# Tuning a minibinder against an Acinetobacter carboxymuconolactone decarboxylase family protein

The surface this binder covered was mostly helical, with leucine, isoleucine and phenylalanine side chains lying among positively charged lysines and an arginine. It belongs to a carboxymuconolactone decarboxylase family protein from Acinetobacter. All structures and outcomes here were computed, and none was measured in a lab.

Target sequence: MNHPVHHLQLQEWKNATQRVLPLRIKESNLVQKCFLKITQFRTQTPEPLNVFGVLARMDNIFPNYLLFMKNILFKGKISRQDKELVVLRLAWTLQCSYEWHHHEVFAKDLGISDEMIASLTLAESELWTERVRVIIACTDQLIQDKVLSDENFRKLKYYYTDDQIVEFCMLVGHYVMVAMTINTCGIQPEDI

Starting binder: SEEVPITPEDLAVAEATADYMEAHGLDLIHVDVAQLYFLEAVIKKLREAGVPEDKAEAIIDKIQEEQFDFNRKLAQVLRARARRRGEKPPKF

Co-folded model of the target and the binder:
């Protein structure tokens, strides 16, 4: 049973007026052009992805951000599977269809089922193990309260080491930061 | 996943780069960021020297094209190493 989440959100998001336009190669200064061209090299797209076209406006912050963005998703001690569950749940909670759409692709590539992905839009699901339920609850609480309660910290500590708890906070914070930027700037999805 | 012929000289440089990356826990994002810092530095120097913007752009485009050519060769080396270790080849 699949509930594709993106139908209503993509239509709203696709039709929204942009506030901060993504830079295009022709509009970019030489430094920004270099930044955008390397992102195109990696994504193999005819134009830079819209999120990179906006983030490249950060100039000399942008290369440092790319390093962190890559590492927080692909390195560290939390599994890629857990990270994609967290990011998808966060994207839904913050109504960031751009993050949802891109990370849905990553999740499927990791073998996360369509049913599990769809379940991340629900308050509860029988598909969730206790472990997954705790991760989702802690994701929600960090977004809502900016801190874990003693109860949720204790539950998370059963599954995560101290090192992983620090990484988890940074992962959630990073994707909240990106979602805030995407939503504030009105970044439109590509036709992915 | 196009594999291009690599000269022995280019192979040696790509293998040395891959060795360094493995020794230091680096991956392709570190190479990308280093290449961007190099381009920024070159842009700064061209402007300080009074090079016209169109000429500076042509110089930078050529350097970045050479960086991408090297990146393709480095990716071939890294994929080959992953295959020899029985790992899933990284997407490049």

The 92-residue binder met the target mainly through its second and third helices. Each step applied mutations to the running best, initially this starting design.

## Step 1: Y37K and P90D

Y37K and P90D were predicted to be tolerated, with no real gain. On binder helix 2, Lys37 kept the tyrosine's hydrogen bond to target Asn64 but lost its contact with Pro63, which suggests that contact was dispensable. Loop position 90 had no lasting partner either way. Neither mutation was kept.

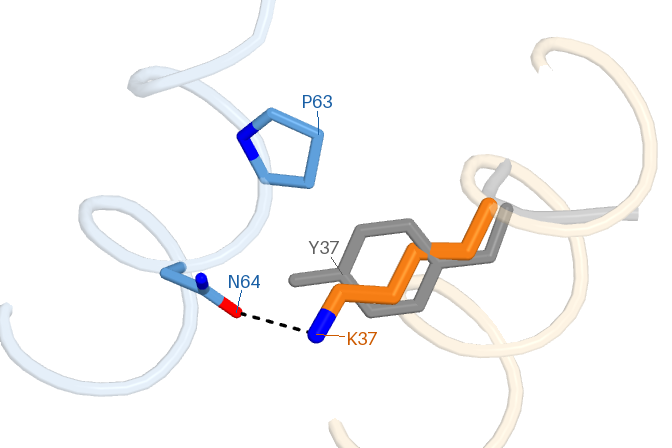
Y37K, with the old side chain in gray, the new in orange, and target Pro63 and Asn64 in blue. Each close-up shows one of several predicted models, with close polar atoms joined by dashes; only those that persist from model to model count as bonds in the text.

## Step 2: D27Q and H30W

With D27Q and H30W, predicted affinity was lower. In a binder loop, neutral Gln27 still touched target Lys75 but could not form aspartate's salt bridge. On helix 2, Trp30 only grazed target Leu67, where histidine had rested. Either loss could explain the decline, and the pair was dropped.

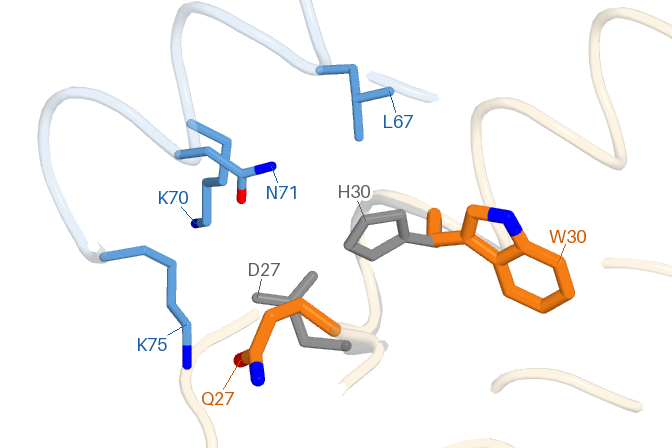
D27Q and H30W beside target Leu67, Lys70, Asn71 and Lys75.

## Step 3: V33L and F68W

V33L with F68W was predicted to be severely damaging and was discarded. Binder Val33 had sat against target Pro63, and Phe68, on helix 3, against target Lys37, Ile38 and Phe41. Larger side chains may have crowded these sites, but the complex could not be modelled reliably enough to tell.

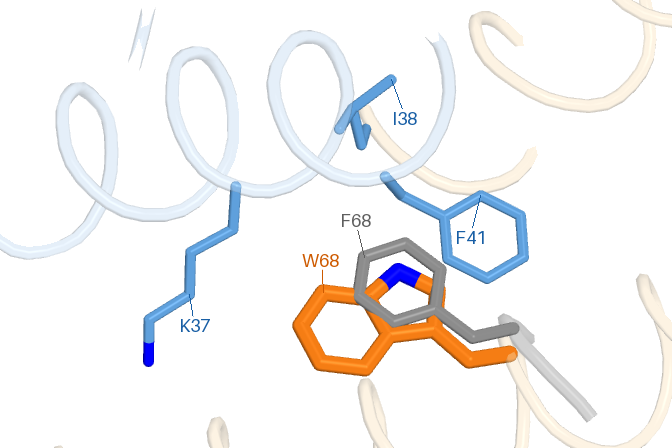
F68W with target Lys37, Ile38 and Phe41.

## Step 4: I43M and E57Q

Computed binding went down sharply with I43M and E57Q, so neither stayed. Binder Ile43 had touched target Leu30 and Val31, while Glu57 had met target Leu30 and formed a salt bridge with Lys33. The new placement was uncertain, though losing a branched side chain or a complementary charge could each be costly.

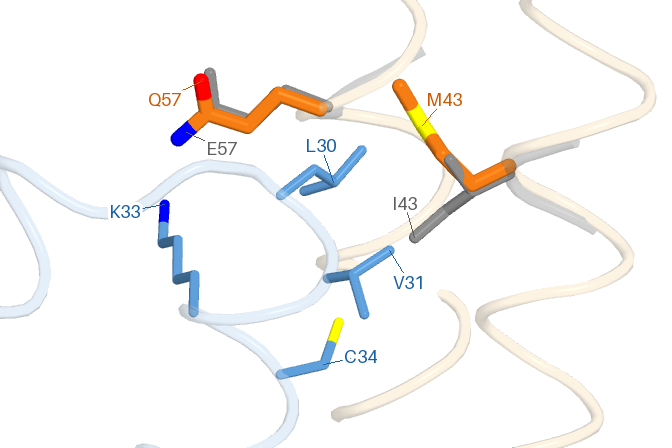
I43M and E57Q near target Leu30, Val31, Lys33 and Cys34.

## Step 5: L28F, I29L, L36V and A56L

L28F, I29L, L36V and A56L left predicted affinity far lower and were rejected. On helix 2, Leu28 had contacted target Arg42; Ile29, target Leu66, Leu67 and Lys70; and Leu36, target Cys34, Phe35, Ile38 and Pro63. Binder Ala56 had hardly reached target Leu30. Every replacement was hydrophobic, so shape may have been the problem, but no dependable structure emerged to show where.

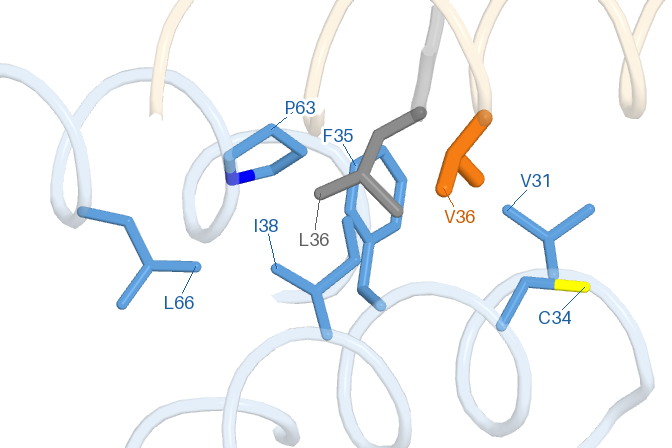
L36V among target Cys34, Phe35, Ile38 and Pro63.

## Step 6: H30S, D32E, E40R and F92S

Together, H30S, D32E, E40R and F92S were predicted to be damaging. Binder Ser30 traded target Leu67 for a hydrogen bond to Lys75, and binder Arg40 traded target Val31 and Phe35 for one to Asn64. Binder Glu32 formed salt bridges with target Arg42 and Lys70 but left Ile38, while the binder's last residue remained marginal. The polar gains perhaps failed to repay the lost hydrophobic contact, and the running best stood.

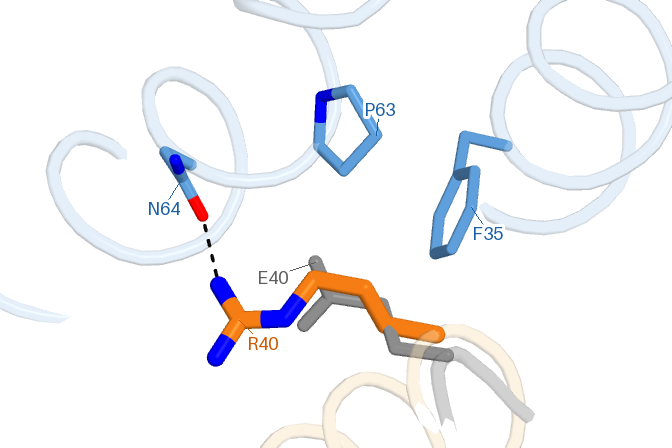
E40R near target Phe35, Pro63 and Asn64, with the old binder overlaid on the new pose.

## Step 7: D32L and L39K

D32L and L39K sent computed binding steeply down and were set aside. Leucine could not supply binder Asp32's salt bridge to target Arg42, and lysine put a charge where binder Leu39 had covered target Cys34. Both are plausible causes, although there was no trustworthy structure to inspect.

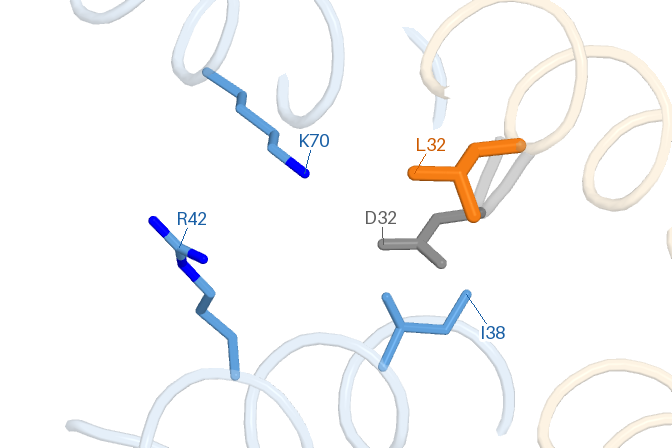
D32L with target Ile38, Arg42 and Lys70.

## Step 8: D27E and E40Q

Predicted affinity was lower after D27E and E40Q, and neither was retained. Binder Glu27 preserved the salt bridge to target Lys75, while Gln40 stayed on target Phe35 and exchanged Val31 for Pro63. Binder positions 28 to 30 lost contacts as others gained some, leaving no clear explanation.

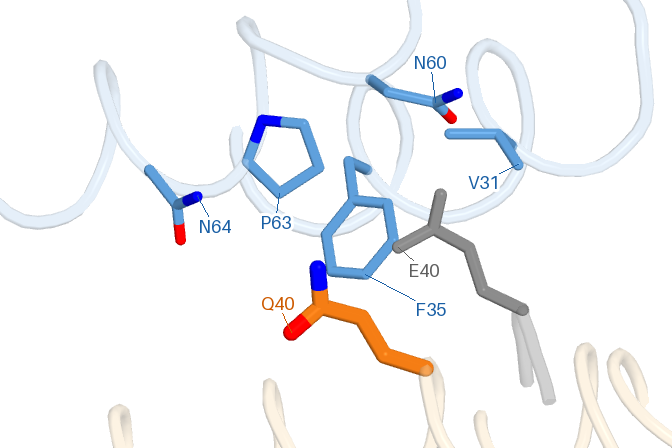
E40Q near target Val31, Phe35 and Pro63.

## Step 9: L28Y and D32L

The pairing of L28Y and D32L was predicted to be highly damaging and was abandoned. Both original binder residues had leaned on target Arg42, and the mutant could not be placed with confidence. This second collapse involving D32L hinted that the acid mattered, though that mutation was never tried alone.

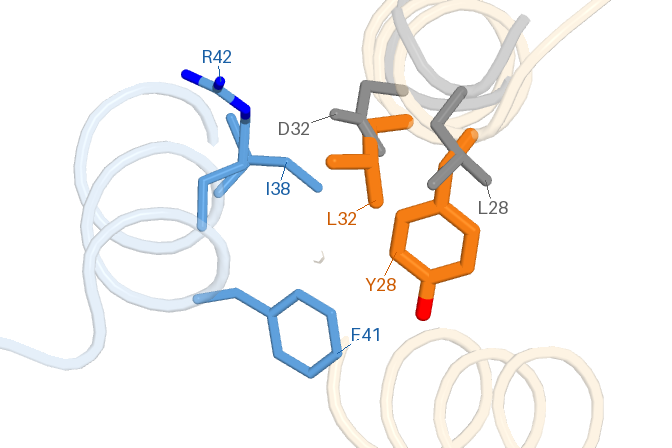
D32L and L28Y beside target Ile38, Phe41 and Arg42.

## Step 10: H30D and L36Q

Computed binding went up with H30D and L36Q, making this design the running best. Binder Asp30 gave up target Leu67 for a salt bridge to Lys75. Like the leucine before it, binder Gln36 touched target Phe35 and Ile38; it left Cys34, reached Leu67, and hydrogen bonded to Lys70 and the Pro63 backbone. Glutamine may suit this partly greasy site because its amide finds partners there. Binder Ile29 also shifted onto target Phe74 and Lys75.

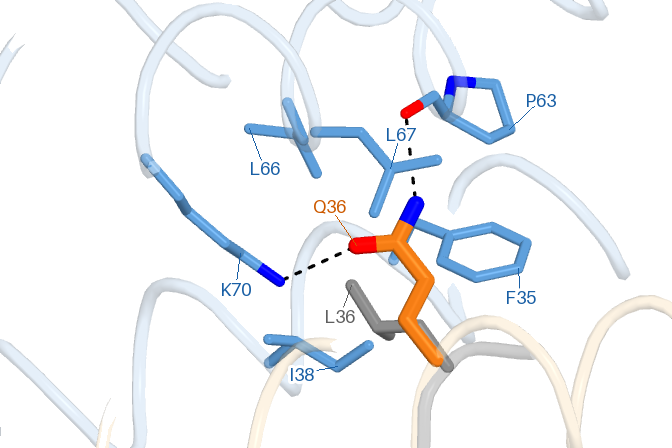
L36Q among target Phe35, Ile38, Pro63, Leu67 and Lys70, with the old binder overlaid on the new pose.

## Step 11: Y20R, Y37K, E40M and F68Q

Y20R, Y37K, E40M and F68Q were predicted to be advantageous, and all were carried forward. Binder Glu40 had by now touched only target Phe35, whereas Met40 also reached Pro63 and Leu67. A flexible, nonpolar chain plausibly fits that patch better, though its share of the gain is unknown. Binder Lys37 remained against target Leu67, Gln68 kept target Phe41 but lost Lys37, and Arg20, on binder helix 1, made no lasting contact.

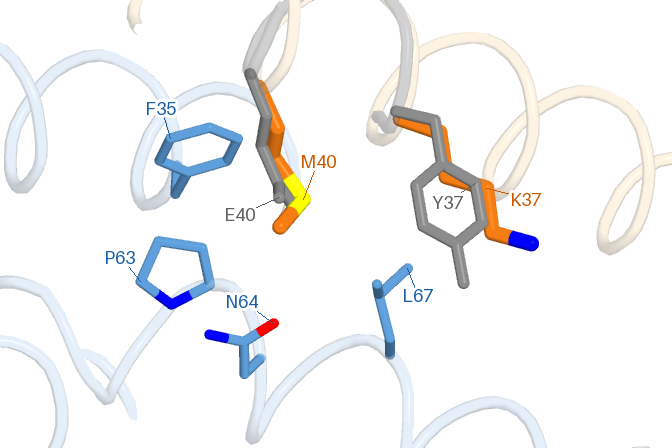
E40M and Y37K with target Phe35, Pro63, Asn64 and Leu67.

## Step 12: K62E and F92L

K62E and F92L left predicted affinity essentially unchanged and were not adopted. Position 62 on helix 3 had no stable partner with either charge. At the binder's tail, Leu92 settled against target Phe41, where phenylalanine had only brushed Phe41 and Arg42.

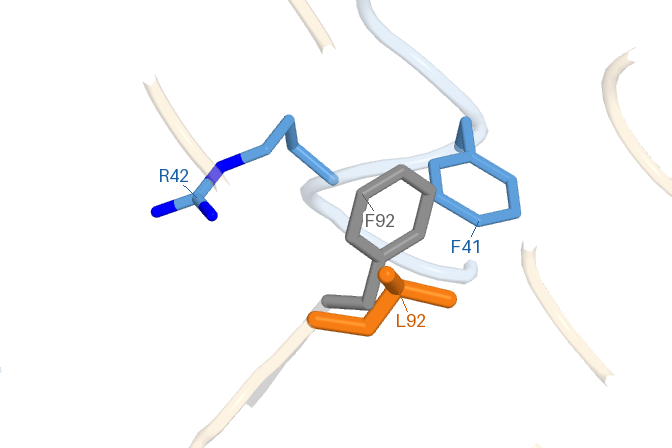
F92L beside target Phe41 and Arg42.

## Step 13: R47K and D61N

Computed binding held level with R47K and D61N, so the running best stayed. Binder position 47 remained at the fringe of target Val31 and Asn60. On helix 3, Asn61 replaced salt bridges to target Lys33 and Lys37 with a hydrogen bond to Lys37, suggesting that a neutral polar group could suffice there.

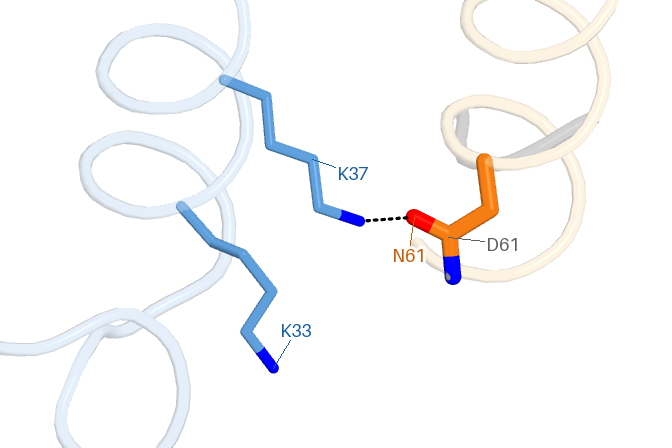
D61N with target Lys33 and Lys37.

## Step 14: N71V and F92L

Predicted affinity was higher with N71V and F92L, and both joined the running best. On helix 3, Val71 rested against target Phe41, a ring that asparagine had scarcely reached. Binder Leu92 contacted target Gln44 and hydrogen bonded through its backbone to Arg42. Since F92L brought no gain in step 12, valine is a tempting explanation, but the tail's contacts differed here too.

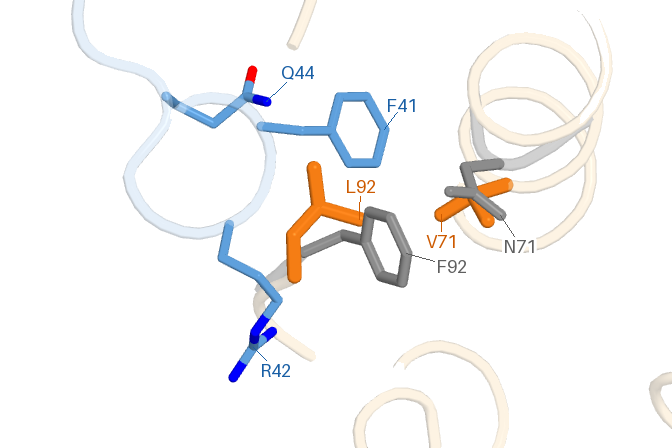
F92L and N71V near target Phe41, Arg42 and Gln44.

## Step 15: I29N, E57T, I60V and Q64M

I29N, E57T, I60V and Q64M were predicted to be strongly damaging and were discarded. Binder Asn29 kept target Phe74 but lost Lys75. On helix 3, Thr57 lost target Leu30 and the Lys33 salt bridge, Met64 lacked glutamine's hydrogen bond to the target Cys34 backbone, and Val60 retained its neighbors. Stripping several anchors at once may explain the size of the drop.

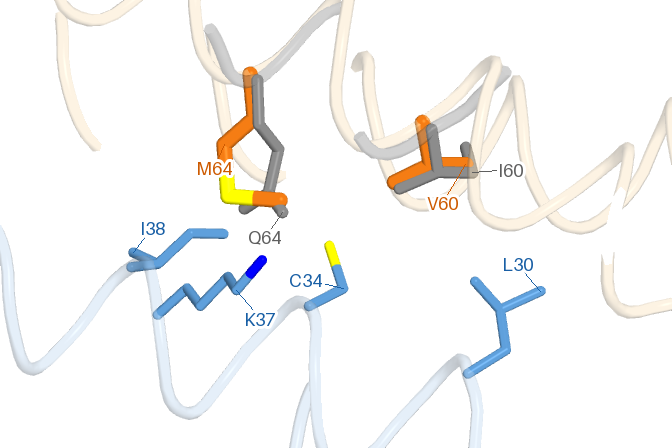
Q64M and I60V with target Leu30, Cys34, Lys37 and Ile38.

## Step 16: R72A and L92F

With R72A and L92F, computed binding went down, and neither was kept. Ala72, on helix 3, no longer reached target Phe41 as arginine had. Binder Phe92 lay against target Phe41 and Arg42 but gave up the backbone hydrogen bond and the Gln44 contact. Either change could have been responsible.

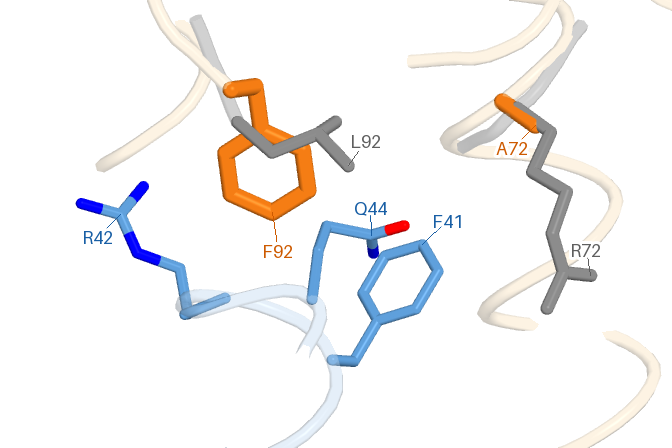
L92F and R72A beside target Phe41, Arg42 and Gln44.

## What this target wants from a binder

The best design came from step 14 and carried Y20R, H30D, L36Q, Y37K, E40M, F68Q, N71V and F92L. Its predicted affinity was far higher than the starting design's, and its interface was modelled with confidence.

Final binder: SEEVPITPEDLAVAEATADRMEAHGLDLIDVDVAQQKFLMAVIKKLREAGVPEDKAEAIIDKIQEEQQDFVRKLAQVLRARARRRGEKPPKL

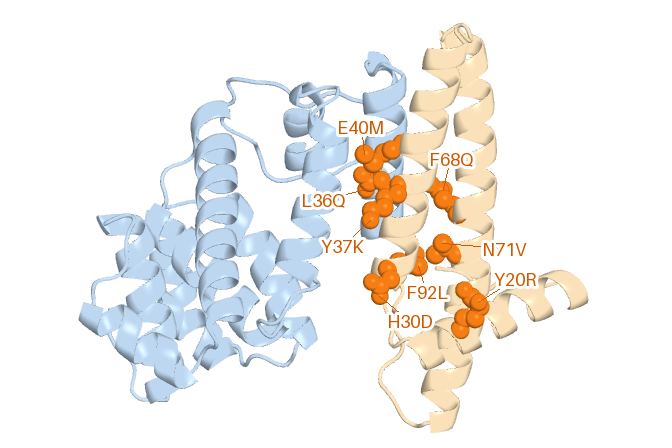
The final complex, with the target in pale blue, the binder in pale orange and the mutated side chains as orange spheres.

The predictions favored acids facing the target's lysines: binder Asp27 and Asp30 at Lys75, Asp32 at Lys70, and Glu57 at Lys33. They favored nonpolar side chains at binder positions 39, 40, 43 and 60, over the patch around target Cys34 and Phe35, and at position 29 beside target Phe74. Binder glutamines at 36 and 64 combined close packing with hydrogen bonds to the target backbone, while Gln68, Val71 and Arg72 gathered around target Phe41.

Because mutations always came in groups, the warnings are tentative. The predictions argued against removing the acids at binder positions 27, 32 and 57, putting positive charge at 39 or 40, enlarging 33 and 68 together, or trimming 72. Overall, they favored keeping the target's hydrophobic surface covered and placing polar groups where a partner was within reach.